Researcher: The target is a tail assembly chaperone from Alphaproteobacteria, possibly just one domain of it. Its site is mostly helical, with hydrophobic side chains among charged ones.

Target sequence: MTKEQVTQVATDEFDLTELDAADEDVMVVKRNDGTETGWKWTFAGPGHPKTIEQSNRLARERLRREKEQEQAQVNGKKWKAPDETPNEVLERNVRLVVERLLGWSPIKMNGQDHPFSPENAKALLTDRRKGTLLIQSLEFLGDDAAFTQRSENS

Starting minibinder, 67 residues: RRRRRSRRERRRLAYHLDLLEDIANFFLFIAEYYFGDDDDDELEERVKRVIKRFKKRYERYQKLLKQ

A model of the two together, with the target as the first chain:
Amino acid sequence: MTKEQVTQVATDEFDLTELDAADEDVMVVKRNDGTETGWKWTFAGPGHPKTIEQSNRLARERLRREKEQEQAQVNGKKWKAPDETPNEVLERNVRLVVERLLGWSPIKMNGQDHPFSPENAKALLTDRRKGTLLIQSLEFLGDDAAFTQRSENS
Amino acid sequence: RRRRRSRRERRRLAYHLDLLEDIANFFLFIAEYYFGDDDDDELEERVKRVIKRFKKRYERYQKLLKQ
């Protein structure tokens, strides 16, 4: 009783699961024509550990890029484009999505269950025939609505 | 006026700026190359829309970060 009351007070007032709920965002997958499917992807939100880890890595890459840009200016060169090939840029952006992707709702492909895994997600996101998956995922992650709230659900 | 939350928000804004830059570069230089074939006029228009929207947010977040 005392144990449950203390738990109830702390849990009722501030429950760590409330942070988890605020730290997840759901994207409804759309077809090429923009209509919604029933397929839902759950992403780590801005406060989620996976997003924080990605944030740290991106900040490190930015510092490194700024260092190279400063060096190029000293040598009289303009800022140069990344040395990455188009495929490397693609893979970097696929990684952005996969790192924040926590799972997806049940789905079938060719009549068979297609369970979530990082490997399955990477395969779908790099498939040129399914380009709308990567495009809408990147759009979702970059959208302000994904970080503040989804105005459609209000 | 905010104190602790302003610092936490600054980190999230900086993260969002990094994310938008990578994503915009993908849309600017890679998306049409990889997913744009001869019949991808809708993709091109979507890419332009996304880039415009993301550039506006990038500038807004930069202002919030510096002030």

Modeller: All structures and binding effects here are computed, and would take experiments to confirm.

Researcher: What does Y34R, in the binder's first helix, do?

Modeller: It scores below the starting design. Tyr34 lies against the target's Pro86, Leu90 and Arg128 and hydrogen-bonds to the Asn87 backbone. Arginine makes no lasting contact, perhaps because it lacks the ring and brings a positive charge near Arg128.

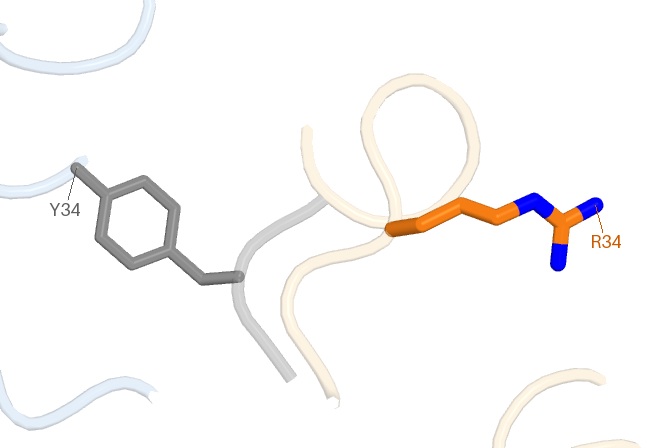
Y34R, old binder overlaid on the new pose, with the old side chain gray and the new orange; target residues, blue in close-ups, are too distant to appear. These views use one predicted model apiece and draw its polar contacts as dashes; the text follows the consensus of the predictions, so the two can differ.

Researcher: And Y15W/F26M/F27M?

Modeller: That is a far poorer predicted binder. The original Tyr15 hydrogen-bonds to the target's Gln54 and Arg100, while both phenylalanines meet its hydrophobic patch around Leu138. The mutant cannot be placed reliably, so its contacts are unknown.

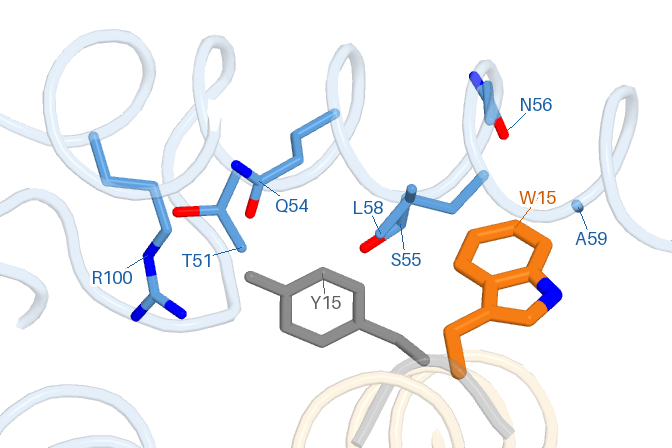
Y15W among target residues including Gln54, Leu58 and Arg100.

Researcher: How about Y15M/D18E/F54L?

Modeller: It scores far below the start. Besides Tyr15, it replaces Asp18, which pairs with the target's Arg62, and second-helix Phe54, which covers target Glu139 and Gly142. The pose is uncertain, and no single mutation can be blamed.

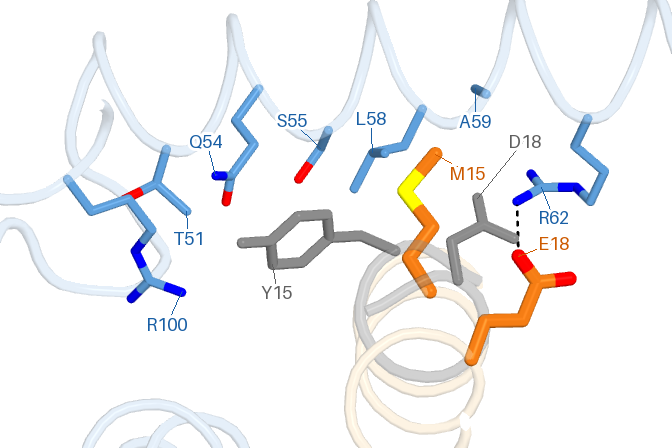
Y15M/D18E near the target's Gln54, Leu58, Arg62 and Arg100.

Researcher: What happens with Y15T/F27L/V50H?

Modeller: This is also a much poorer predicted binder, without a dependable pose. Threonine is probably too short for tyrosine's hydrogen bonds, but the mutant also alters Phe27, against target Ile135 and Leu138, and Val50, against target Glu139.

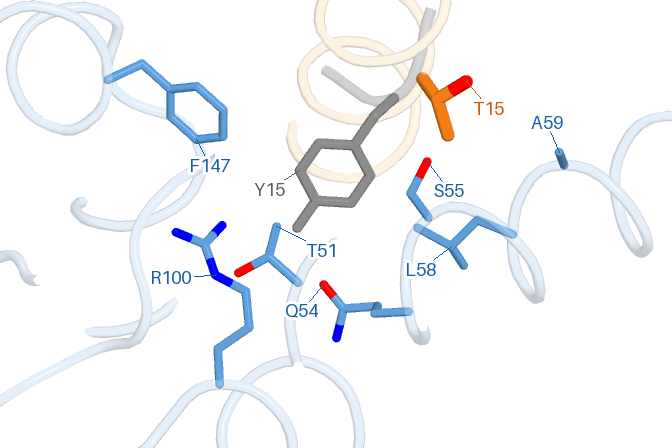
Y15T overlaid on the earlier pose, with the target's Gln54, Leu58 and Arg100.

Researcher: And R12A?

Modeller: It scores far below the start. Arg12, in the first helix, only grazes the target's Pro46, and alanine has no stable partner. Binder Phe29 replaces Ile30 against target Pro86, but these contacts do not explain so large a drop.

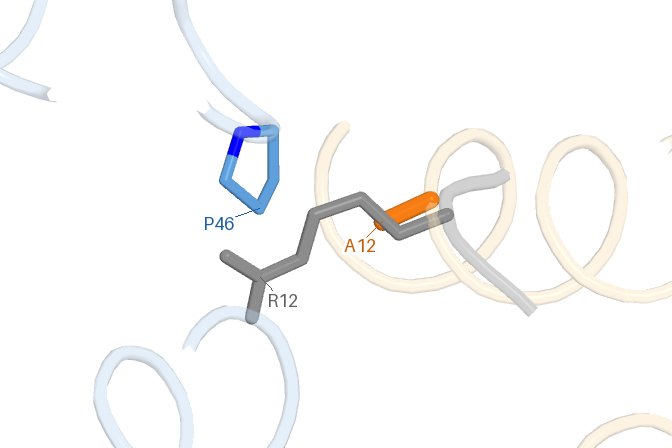
R12A beside the target's Pro46.

Researcher: What does F27L do alone?

Modeller: It gives a far poorer predicted binder. Phenylalanine rests on the target's Ile135 and Leu138, whereas leucine just brushes Ile135. Hydrophobicity alone seems insufficient here, and the ring's reach probably matters.

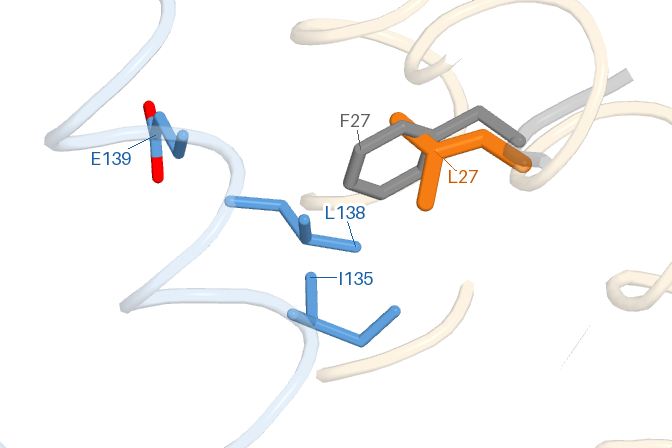
F27L with the target's Ile135, Leu138 and Glu139.

Researcher: How does Y15N/L20M/D37P fare?

Modeller: Its score is far below the start's, and its placement is unreliable. It removes the Tyr15 ring, changes Leu20 opposite target Gly142, and puts a rigid proline in a binder loop outside the interface. Their effects cannot be separated.

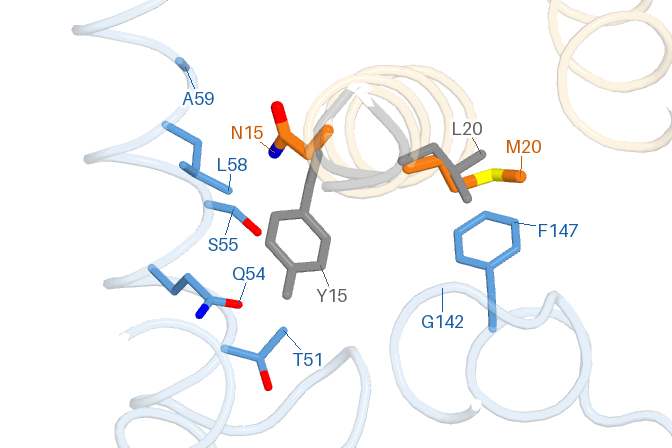
Y15N/L20M near the target's Gln54, Leu58 and Gly142.

Researcher: And D22I/F26V/F35Q?

Modeller: That makes a much poorer predicted binder. Ile22 touches target Leu58 but loses aspartate's salt bridge to Arg92. Val26 keeps target Asn93 while losing Leu134 and Leu138, and Gln35 gives up phenylalanine's hold around target Leu134 and Ile135. Lost charge pairing and hydrophobic burial may both contribute.

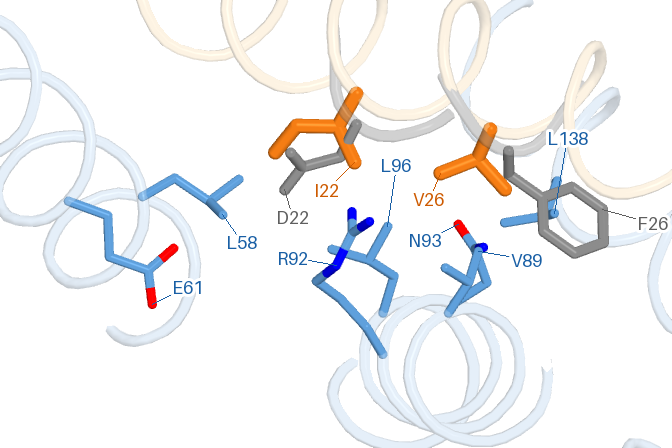
D22I/F26V with the target's Leu58, Arg92, Asn93 and Leu138.

Researcher: What about Y34L?

Modeller: It scores below the start. Leucine only skims the target's Arg128, losing tyrosine's contacts with Pro86 and Leu90 and its bond to the Asn87 backbone. Together with Y34R, this suggests the position prefers a ring bearing a hydrogen-bonding group.

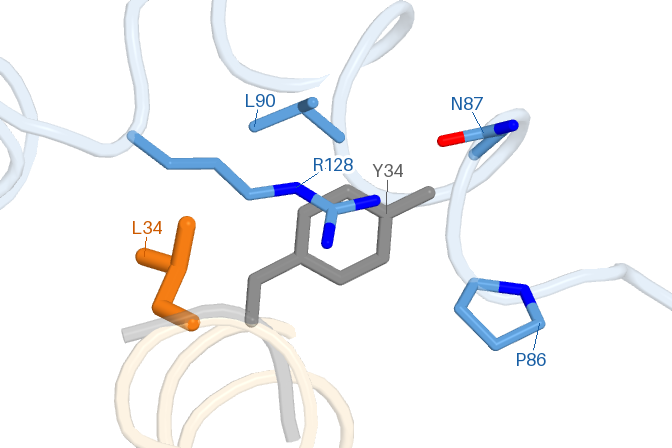
Y34L beside the target's Pro86, Asn87, Leu90 and Arg128.

Researcher: And H16K/I23H/F35Y?

Modeller: This mutant is a far poorer predicted binder, with no trustworthy pose. Originally His16 meets target Phe147, Ile23 meets Leu138, and Phe35 meets Leu134 and Ile135. Adding polar groups against that hydrophobic surface may be costly.

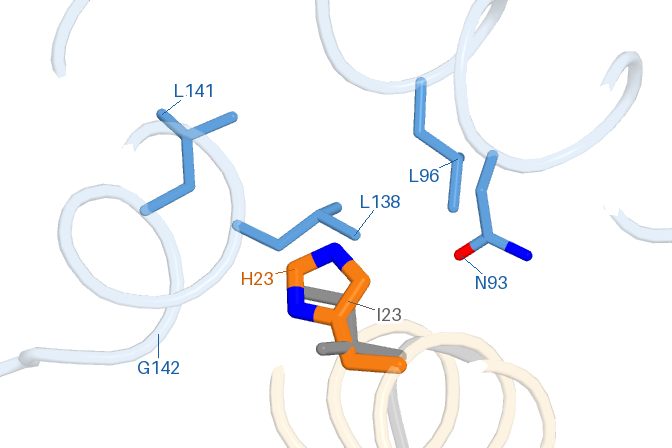
I23H among the target's Leu96, Leu138 and Leu141.

Researcher: What comes of F27M/I30V/F54Y?

Modeller: It scores far below the start. It removes the Phe27 ring, shortens Ile30 beside target Pro86 and Val89, and adds a hydroxyl near target Glu139. Losing the ring might suffice, given F27L, but the pose is too uncertain to interpret.

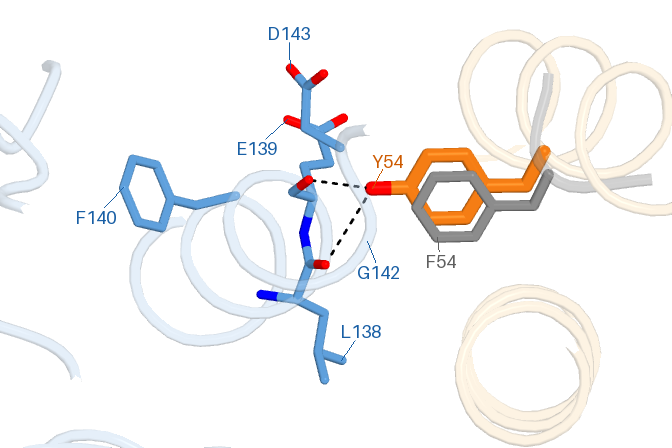
F54Y near the target's Glu139, Gly142 and Asp143.

Researcher: And A14Q?

Modeller: It is a better predicted binder and becomes the current lead. Ala14, in the first helix, has no regular partner, while the longer glutamine reaches the target's Arg62. Binder Arg12 also gains contact with target Phe147. Extending the interface plausibly explains the gain.

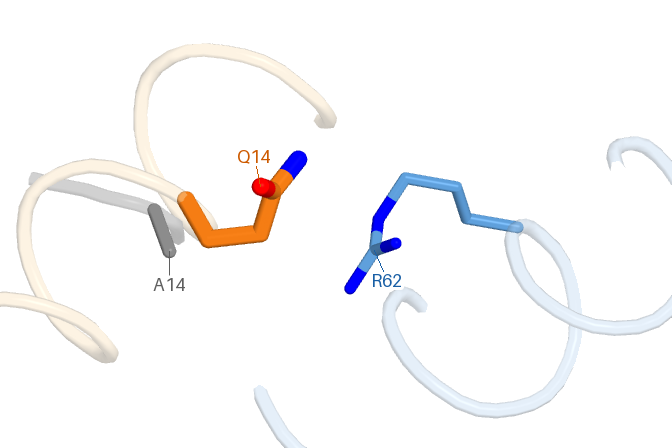
A14Q beside the target's Arg62.

Researcher: With that carried forward, what does F35V/V50K/F54Q do?

Modeller: It scores far below the current lead. Val35 loses phenylalanine's contacts, including target Leu90 and Leu134, and Gln54 hardly reaches the Glu139 that Phe54 covers. Lys50 forms a salt bridge to target Glu139, but binder Arg46 loses its own, so there is probably little to offset the missing rings.

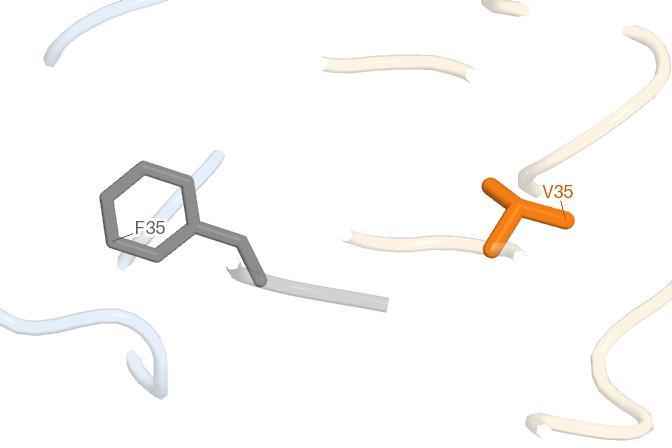
F35V, old binder overlaid on the new pose, with no target residue within drawing range.

Researcher: How about I23F/F26A/R57N?

Modeller: It scores about level with the current lead, which stays. Phe23 keeps target Leu138 and Leu141 and adds Gln54 and Leu96, while Ala26 retains only Leu138. Asn57 trades arginine's salt bridge with target Asp143 for contact with Ala146. The pose shifts, and binder Gln14 leaves target Arg62. The new ring may compensate for the one removed.

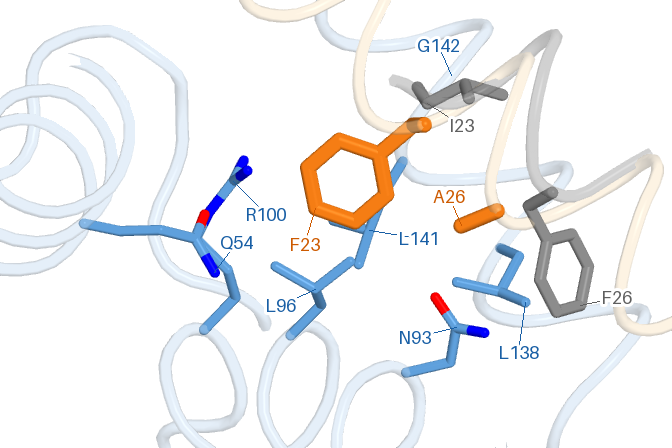
I23F/F26A, old binder overlaid on the new pose, with the target's Gln54, Leu96, Leu138 and Leu141.

Researcher: And H16A/K55Q/R57Y?

Modeller: This scores above the current lead and replaces it. Tyr57 exchanges arginine's salt bridge to target Asp143 for a hydrogen bond and lies against Ala146. Nearby, binder Tyr61 gains contacts with target Ala146 and Gln149, including a bond to the Ala146 backbone. Position 16 touches lightly before and after, and 55 stays unengaged. The second helix's added contacts may be responsible, though no mutation is isolated.

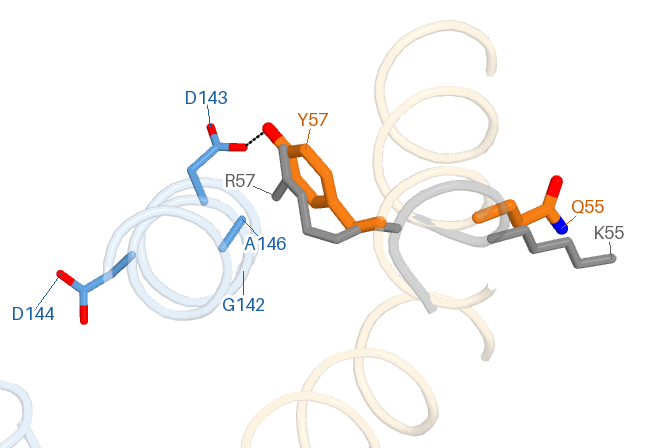
K55Q/R57Y with the target's Gly142, Asp143, Asp144 and Ala146.

Researcher: On that background, what about F27L/Y34R/L43N?

Modeller: It is a much poorer predicted binder. Leu27 loses target Ile135 and Leu138, and Arg34 loses the surface around target Pro86, echoing the single mutants. Binder position 43 only grazes Ile135 either way.

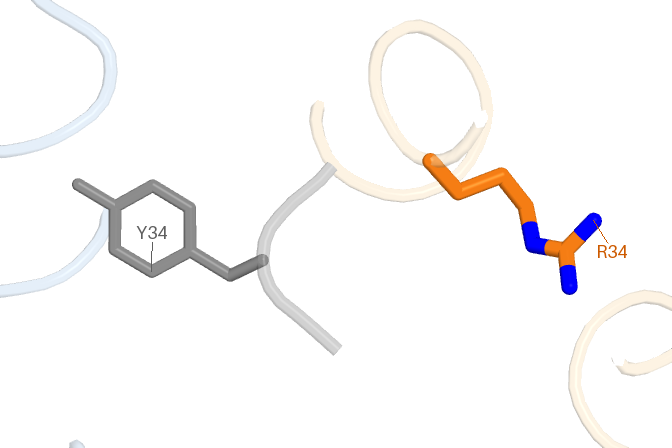
Y34R, old binder overlaid on the new pose, with no target residue near enough to show.

Researcher: And Y34R/D40Y/R46Q?

Modeller: That scores far below the current lead. Tyr34's contacts vanish again, and Gln46 leaves target Ile135 and turns the Glu139 salt bridge into a hydrogen bond. Tyr40, in the binder's loop, reaches target Gly131, apparently without making up the difference.

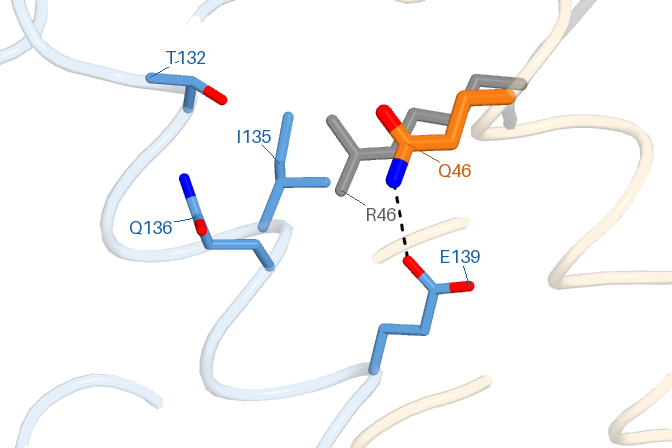
R46Q near the target's Thr132, Ile135, Gln136 and Glu139.

Researcher: Which design is best overall?

Modeller: The one carrying A14Q/H16A/K55Q/R57Y. It is a far better predicted binder than the start, with a confidently modelled interface.

Its sequence: RRRRRSRRERRRLQYALDLLEDIANFFLFIAEYYFGDDDDDELEERVKRVIKRFQKYYERYQKLLKQ

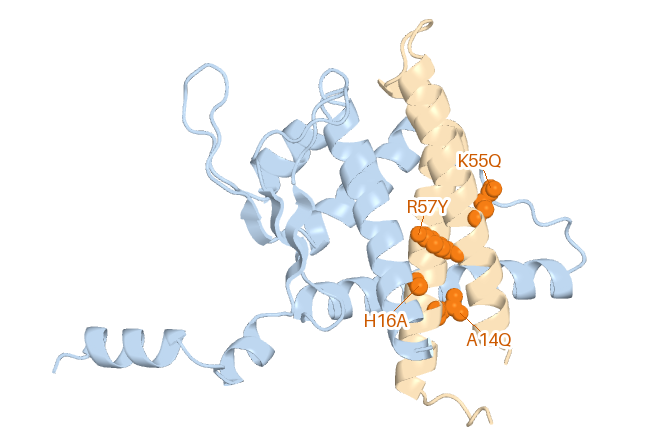
The final complex, target pale blue and binder pale orange, with side chains that differ from the start as orange spheres.

Researcher: What does this target want from a binder?

Modeller: The predictions favor large hydrophobic side chains along the first helix. The clearest cases are Phe27, against target Ile135 and Leu138, and Tyr34, against target Pro86 and Leu90 and bonded to the Asn87 backbone. Binder Tyr15 and Phe35 also look important, though they change only in combinations.

Around that core, the favored design matches charges: binder Asp18 and Asp22 face target Arg62 and Arg92, while binder Arg46 and Arg53 face Glu139. At the edges, the predictions favor glutamine at 14 and, as part of a triple mutation, tyrosine at 57. They argue against replacing Arg12 with alanine, for unclear reasons, and more tentatively against polar groups on the hydrophobic patch. Above all, they favor keeping the interface's phenylalanines and tyrosines: the only mutant that loses one and holds level adds another nearby.